# Refining a minibinder against NADH-quinone oxidoreductase subunit C

Target, NADH-quinone oxidoreductase subunit C from Calditrichota: MGVVVMDFETLKKRISEKFPSVEFEEFRNQLSARINKADLLDFMKFLKEDKDLHFDYLTDVTGVDYLKMEREPRFDVVYHLYSFKNNVRLRVKCGVPEDDLDVPSLTPLWGAANWLEREAFEMFGFNFVGHPDLRRLLLPDVFDGFPLRKDYPLRGRGERDVILDLK

Starting binder, 76 residues: MSEEFRKIVDGLLEKVREAKAKGDDGAGALAVILLRAFERSPYKNSPESQEAIEKLKEILKDFPKKFSIILEDFEQ

Modelled complex:
């Protein structure tokens, strides 16, 4: 495929027709869309199921901790989506307050969410509501803390010597 | 340490193969997660970790190229 089927302006227009409050950011040829938690599941379902969008692939679930910038909400959960039909990537960012870590699970939409949400859970502590088996993925049971948070000690708490154990 | 670590590596690889054999559409995602874990591990330069990394990359060749795109965002 030598021609981009859908450019960012077309993608933003289609999204805005259905979700007019979504805010976009372009940076270095990457498009991000911002949605609140209350609309997240409906928005992601639209992205997957819309006949013009076809975001069939969830390729990553991760987080950003804005503690050093003192932003409210403290976290974003960040989803990376890809549409083969349109040859386009989309980042979806959703703010997560430190005092409300609940995020709806996307396991009804993508099988990849099962594993990816467990990774994000163990690294940041996001509670993916509706996940069928939300538990630590690679960190040992005795591990204390969330290693990708900005207030996690640089050297850890002795956990460095613990061998990874896929549960 | 080498034998115990090798058993852990083999178990992780088996979990990926099991997910793939079941048709779990998340098997590629699991392989990427494990690849990141080995790259971040204090043991990443060990022969066992390097072997695991290569095996995970081989497994990922059976999945659509789009999974490899996510590795670029993950690496520094």
């Amino acid at each position: 495929m030598g021609v981009v089927v859908m450019d960012f302006e077309t993608l933003k227009k289609r999204i805005s027709e259905k979700f007019p409050s979504v805010e976009f950011e372009e940076f270095r040829n990457q498009l991000s869309a911002r949605i609140n938690k209350a609309d997240l599941l409906d928005f992601m379902k639209f992205l997957k199921e819309d006949k013009d969008l076809h975001f069939d692939y969830l390729t990553d679930v991760t987080g950003v901790d804005y503690l050093k910038m003192e932003r409210e909400p403290r976290f974003d959960v960040v989803y990376h989506l890809y549409s083969f039909k349109n040859n386009v990537r989309l980042r979806v960012k959703c703010g997560v307050p430190e005092d409300d870590l609940d995020v709806p699970s996307l396991t009804p939409l993508w099988g990849a969410a099962n594993w990816l949400e467990r990774e994000a859970f163990e690294m940041f502590g996001f509670n993916f509501v509706g996940h069928p088996d939300l538990r630590r993925l690679l960190l040992p049971d005795v591990f204390d803390g969330f290693p990708l948070r900005k207030d996690y000690p640089l050297r850890g708490r002795g956990e460095r010597d613990v061998i990874l154990d896929l549960k | 340490m080498s034998e115990e670590f090798r058993k852990i590596v083999d178990g992780l690889l088996e979990k990926v193969r099991e997910a793939k054999a079941k048709g779990d559409d998340g098997a590629g995602a699991l392989a990427v997660i494990l690849l990141r874990a080995f790259e971040r591990s204090p043991y990443k330069n060990s022969p066992e970790s390097q072997e695991a990394i290569e095996k995970l990359k081989e497994i990922l060749k059976d999945f659509p190229k789009k999974f490899s795109i996510i590795l670029e965002d993950f690496e520094q």

The target's site combines a hydrophobic patch (Trp115, Leu116, Leu137, Leu138) with an acidic pair (Asp60, Glu119). Binder helix 2 lies across both, while helix 1 meets the target's C-terminal tail and helix 4 reaches target Thr59 and Arg89.

All structures and binding effects here are computed, not measured. Each round edits the best design so far, called the baseline, and only improvements are carried forward.

## Round 1: G26L

Binder Gly26, in helix 2, grazes target Gly111, Ala112 and Trp115. With leucine here, predicted binding suffers greatly. No reliable pose emerges, probably because the close approach leaves no room for a large side chain.

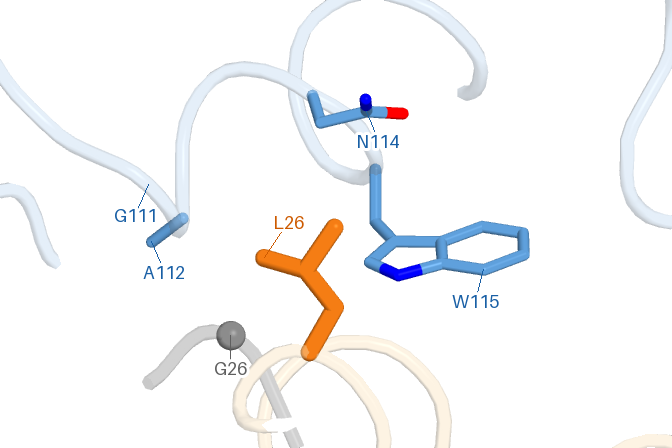
G26L, with the old residue gray, the new one orange, and target Gly111, Ala112, Asn114 and Trp115 blue. Throughout, dashed lines are the polar contacts of just the one model drawn; the text follows the consensus of the predictions, so the two can differ.

## Round 2: E4F/I70Q

Binder Glu4, in helix 1, has no lasting contact; Ile70, in helix 4, rests on target Thr59. So edited, the binder is expected to bind less strongly. Its placement becomes uncertain, and neither edit can be singled out.

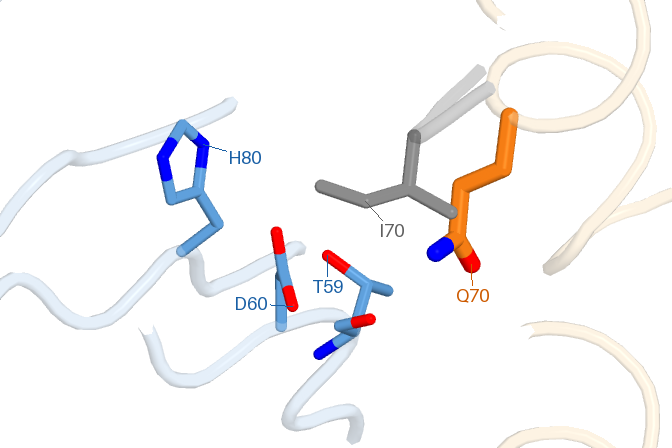
I70Q, overlaid on the baseline pose near target Thr59, Asp60 and His80.

## Round 3: P64D/I70E

In binder helix 4, Pro64 has no regular partner and Ile70 touches target Thr59. The predictions make this pair about neutral for binding. Glu70 keeps that packing and hydrogen-bonds to target Tyr57, while binder Arg40 gains a salt bridge to target Glu119. Position 70 apparently need not be hydrophobic.

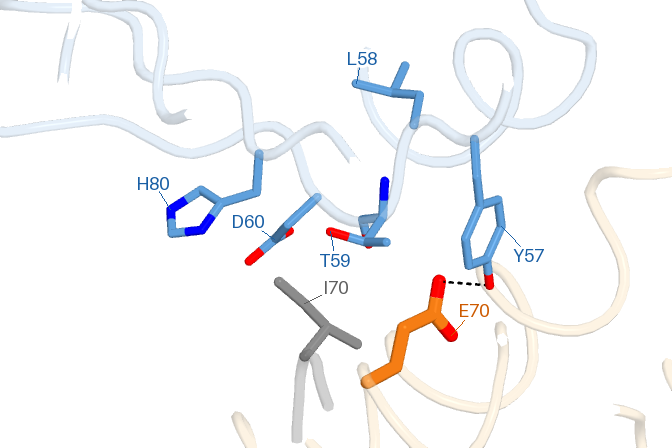
I70E beside target Tyr57 and Thr59.

## Round 4: D24Q/A37M/I70H

The binder's loop residue Asp24 hydrogen-bonds to target Trp115, its Ala37 (helix 2) brushes target Leu138 and Leu164, and its Ile70 meets target Thr59. The edited complex is predicted to be far looser than the baseline. It has no dependable pose; a lost hydrogen bond or added bulk could be responsible.

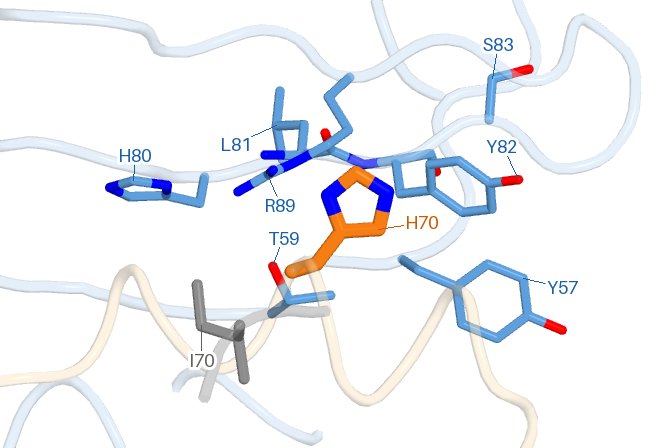
I70H, overlaid on the baseline pose near target Tyr57, Thr59 and Tyr82.

## Round 5: K15A/R36H

Binder Lys15 (helix 1) lies against target Leu166, and binder Arg36 (helix 2) forms salt bridges with target Asp60 and Glu119. This variant falls far short of the baseline in modelled binding and cannot be placed reliably. Histidine, short and mostly uncharged, probably cannot bridge both acids, though K15A may contribute.

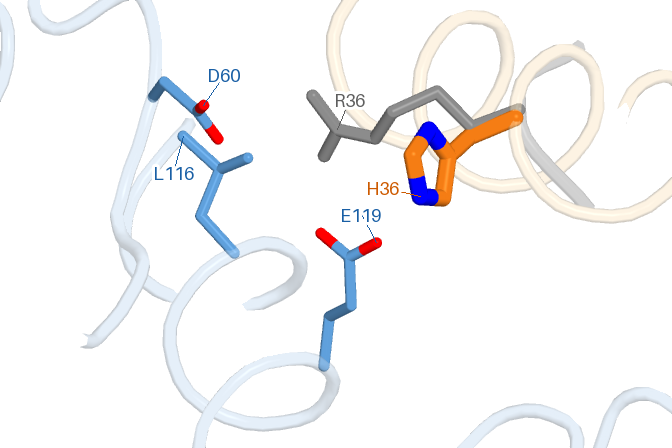
R36H, overlaid on the baseline pose near target Asp60, Leu116 and Glu119.

## Round 6: D25E/F67H/D73V

The binder's loop residue Asp25 hydrogen-bonds to the backbone of target Gly111. In helix 4, Phe67 has no consistent contact and Asp73 pairs with target Arg89. In silico, these edits should raise affinity, and all three enter the baseline.

Glu25 keeps the hydrogen bond and adds packing against target Gly111. His67 stays unengaged, while Val73 gives up the salt bridge and skims target Thr59. Glutamate's longer reach may help, but the credit cannot be divided.

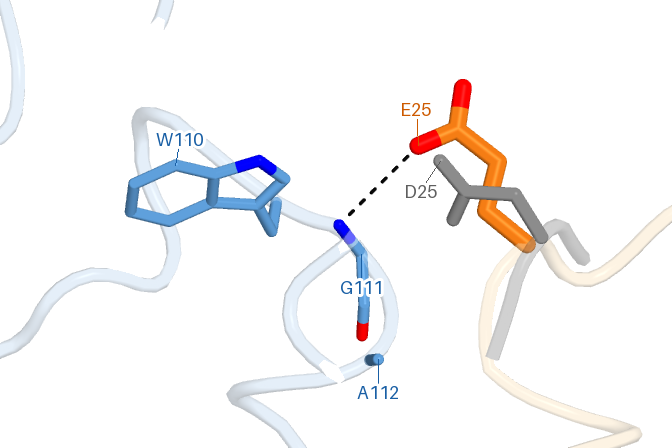
D25E beside target Trp110, Gly111 and Ala112.

## Round 7: R36H/K65V/I69Y

Binder Arg36 bridges the target's acidic pair. In helix 4, Lys65 grazes target Phe84, and Ile69 sits against target Tyr82 and Phe84. Predicted binding suffers badly, with no trustworthy pose. R36H is shared with round 5, which casts suspicion on it without isolating it.

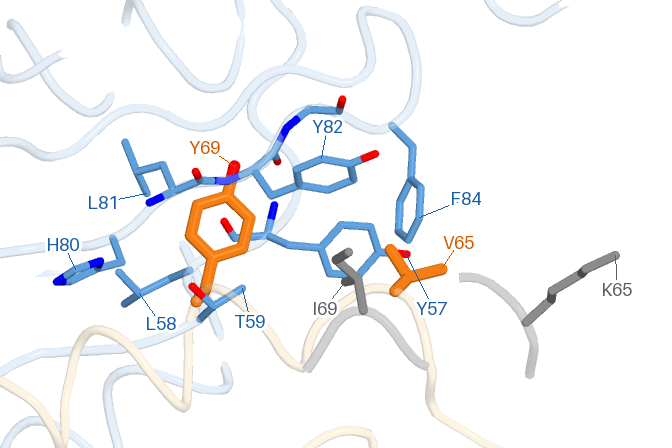
K65V/I69Y, overlaid on the baseline pose near target Tyr57, Tyr82 and Phe84.

## Round 8: I8L/A27V/K61E

Binder Ile8 (helix 1) contacts target Ile163; binder Ala27 (helix 2) and Lys61 (a loop) have no stable partners. With these edits, the binder is expected to bind about as strongly, so the baseline stands. Leu8 additionally reaches target Leu164 and Asp165, and binder Lys15 hydrogen-bonds to the backbone of target Leu166. Extra contacts with the tail seem to bring no net benefit here.

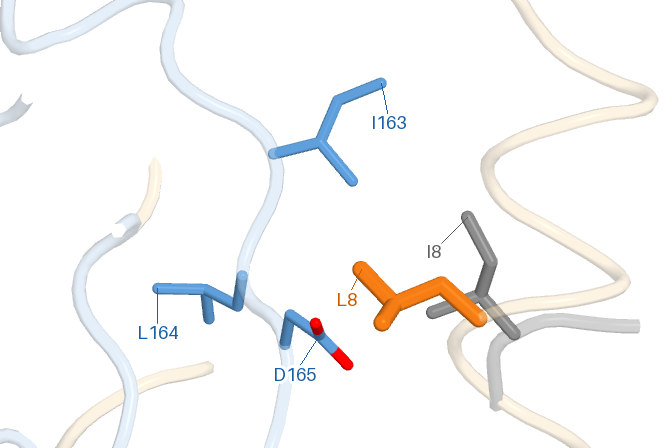
I8L beside target Ile163, Leu164 and Asp165.

## Round 9: G28P

Binder Gly28, early in helix 2, makes no sustained contact. The predictions call G28P a winner, and it joins the baseline. Pro28 only brushes target Tyr57, so the gain may come from stiffening the first turn of the helix, where proline is often tolerated.

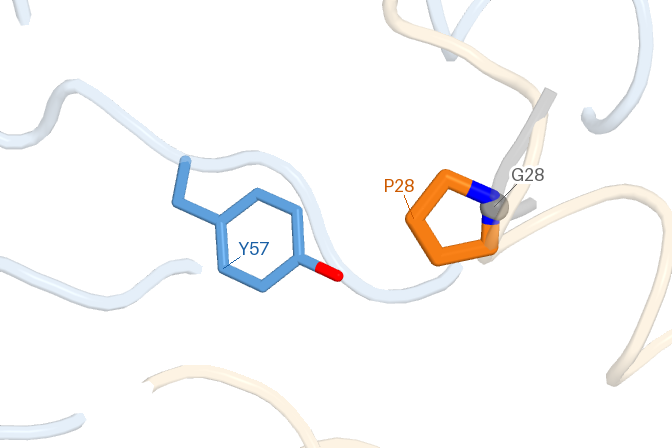
G28P beside target Tyr57.

## Round 10: A29I/A37W

In binder helix 2, Ala29 rests on target Leu116, and Ala37 lightly touches target Leu138 and Leu164. The resulting complex is predicted to be much looser.

Ile29 adds contact with target Thr59, and Trp37 presses against target Leu138. However, binder Asp24, Arg40 and Lys66 lose their links to target Trp115, Glu119 and Phe84, respectively. The added bulk plausibly props the surfaces apart.

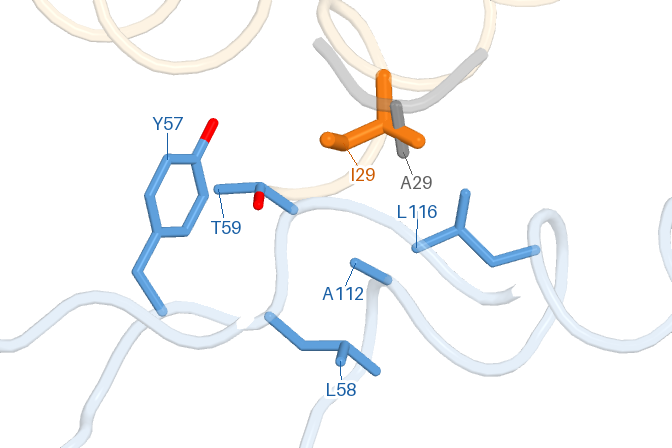
A29I beside target Thr59, Ala112 and Leu116.

## Round 11: L34N

Binder Leu34, in helix 2, lies against target Leu138. The binder carrying L34N greatly underperforms the baseline in computed binding. No convincing pose remains. Asparagine, polar and a poor helix former, probably suits neither the hydrophobic contact nor the helix.

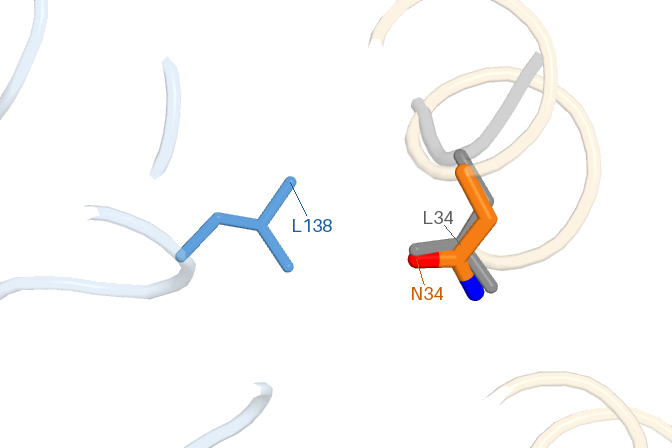
L34N, overlaid on the baseline pose near target Leu138.

## Round 12: G26P

Binder Gly26 just reaches target Ala112 and Trp115. In silico, G26P should lower affinity. Pro26 holds no contact, and although packing is added elsewhere, binder Asp24 and Lys66 release target Trp115 and Phe84. Together with round 1, this suggests a need for glycine's small size or backbone freedom.

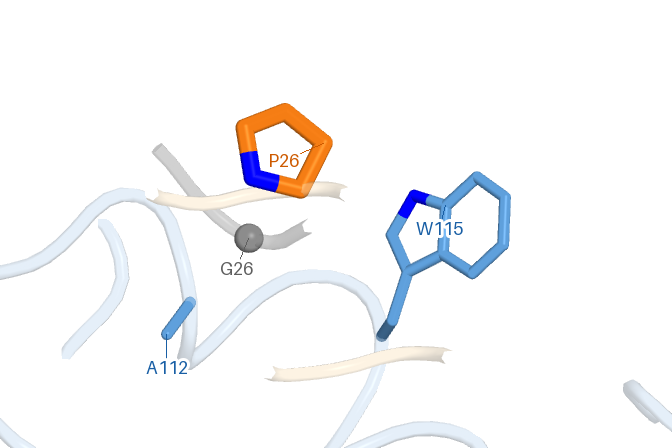
G26P beside target Ala112 and Trp115.

## Round 13: E4R/L60F

Neither binder Glu4 nor Leu60 (helix 3) steadily touches the target. Predicted binding improves greatly, and both edits are kept.

Arg4 lies against target Val162, while Phe60 remains off the interface. The pose shifts: binder Leu12, Lys15 and Leu30 leave target Leu166, with the first two moving onto target Leu138 and Leu137. Arginine may suit the acidic stretch around target Asp161, or phenylalanine may adjust the binder's core.

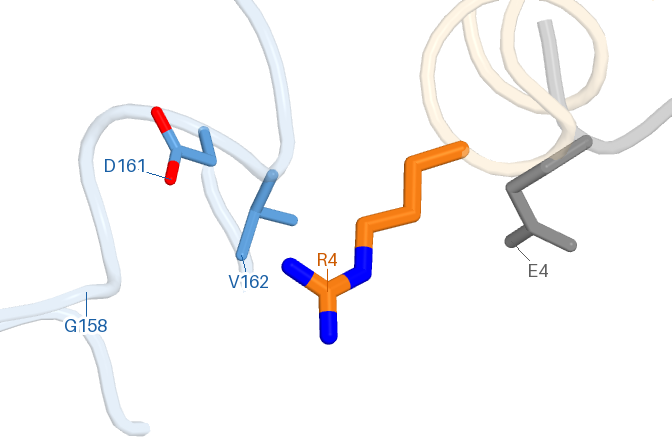
E4R near target Gly158, Asp161 and Val162, with the old binder overlaid on the new pose.

## Round 14: K15T

Binder Lys15 now rests on target Leu137. If it becomes threonine, the binder is expected to bind less strongly. Thr15 touches target Trp115 instead. Binder His67 gains a hydrogen bond to target Tyr57, but binder Ile69 leaves that ring, and binder Pro42 and Tyr43 lose target Asp165. Lysine's length may help maintain the wider fit.

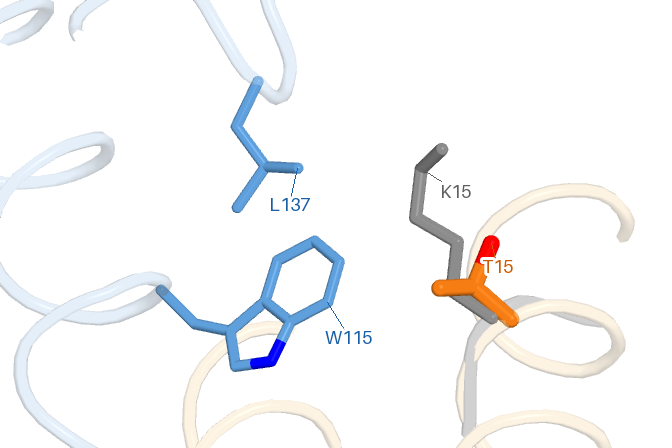
K15T beside target Trp115 and Leu137.

## Round 15: E25R/I70L

Binder Glu25 now grazes target Gly111, and binder Ile70 contacts target Tyr57. This pair is a heavy loser in predicted binding. Arg25 only skims target Asp56, Tyr57 and Ala112, and Leu70 disengages. Helix 1 returns to target Leu166 as contacts with target Leu137 and Leu138 are lost, perhaps undoing the benefit of round 13.

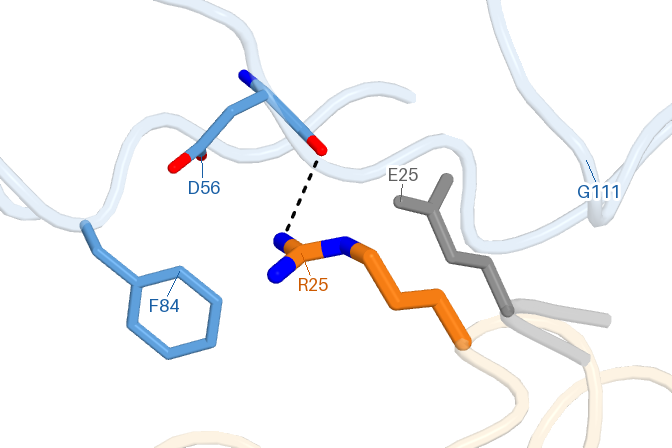
E25R beside target Asp56, Phe84 and Gly111.

## Round 16: D24G/I70E

Binder Asp24 now lightly touches target Trp115, while binder Ile70 leans on target Tyr57. The complex bearing these edits is predicted to be far looser.

The binder adopts a different pose, with Gly24 near target Leu154 and Arg155, and Glu70 salt-bridged to target Arg160. Since I70E was tolerated in round 3, a slackened loop at position 24 is a plausible cause, although the baseline has changed since then.

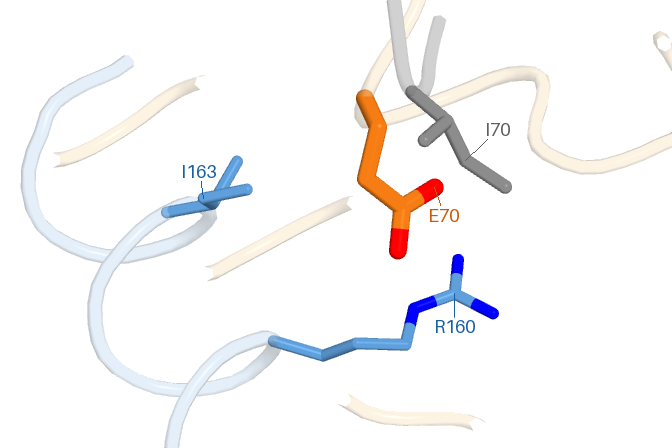
I70E near target Arg160 and Ile163, with the old binder overlaid on the new pose.

## Round 17: I8L/E39S

Binder Ile8 brushes target Leu138 and Val162, and binder Glu39 (helix 2) just reaches target Lys167. This variant outperforms the baseline in modelled binding and replaces it.

Leu8 settles against target Leu138, while Ser39 has no regular partner. Binder Pro28 and Lys65 gain packing on target Tyr57 and Tyr82, though the lysine nears the like charge of target Arg89. Leucine may fit this pose better than that of round 8, but E39S could also contribute.

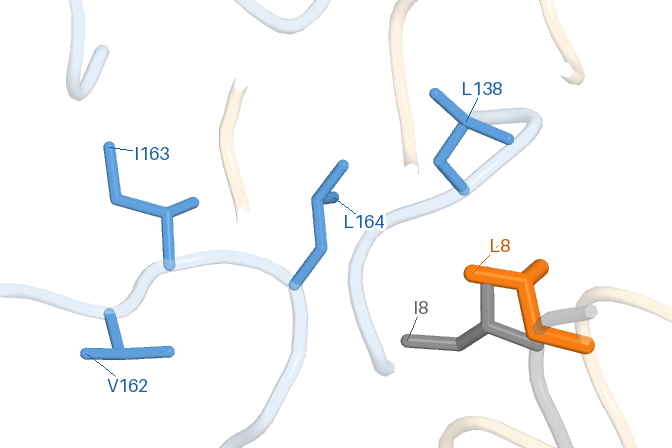
I8L beside target Leu138, Val162, Ile163 and Leu164.

## Round 18: K65R/I69Y

Binder Lys65 lies across target Tyr82 and Phe84, and binder Ile69 across target Tyr57, Thr59 and Tyr82. In silico, these edits should reduce affinity. Tyr69 keeps the same partners, but Arg65 only grazes target Phe84, and binder His67 replaces Pro28 against target Tyr57. The larger side chains may fit this aromatic surface less well.

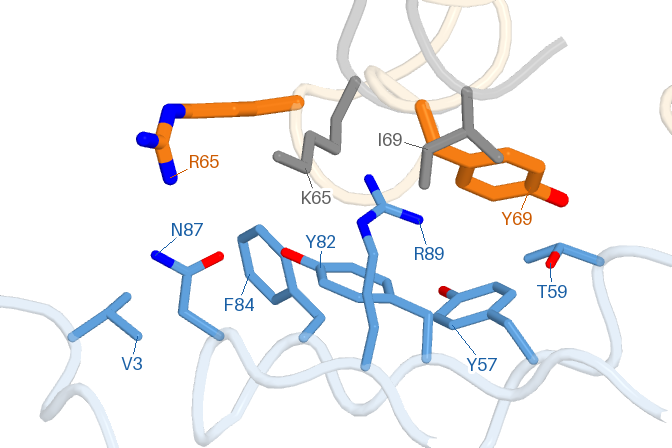
K65R/I69Y beside target Tyr57, Thr59, Tyr82, Phe84 and Arg89.

## What the target wants from a binder

The best design comes from round 17. It carries E4R/I8L/D25E/G28P/E39S/L60F/F67H/D73V and is predicted to bind far better than the start, with a confidently modelled interface.

Final binder: MSERFRKLVDGLLEKVREAKAKGDEGAPALAVILLRAFSRSPYKNSPESQEAIEKLKEIFKDFPKKHSIILEVFEQ

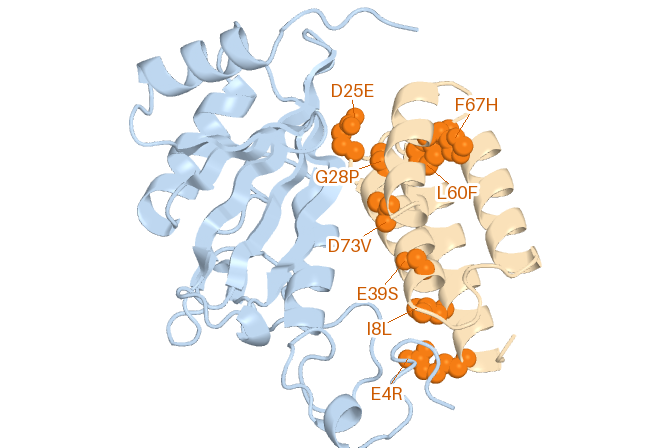
The final complex, with the target pale blue, the binder pale orange and the changed side chains as orange spheres.

The predictions favor a close-fitting helix 2: glycine at 26, proline at 28, small residues at 29 and 37, and hydrophobic Leu30, Ile33 and Leu34 toward the patch around target Trp115 and Leu138. The target's acidic pair calls for long, positive side chains, supplied by binder Arg36 and Arg40.

On one flank, they favor binder Leu8 and Leu12 against target Leu138, lysine over threonine at 15, and the combination of Phe60 with Arg4, which finally rests on target Pro140. On the other, binder Lys65, Lys66 and Ile69 cover target Tyr57, Tyr82 and Phe84, while binder Glu72 pairs with target Arg89.

They disfavor replacing Gly26 or making position 34 polar and, on the weaker evidence of combined edits, shortening Arg36, replacing Asp24, or enlarging residues 29, 37, 65 and 69. A new local contact seems worth little if it disturbs the rest of the interface.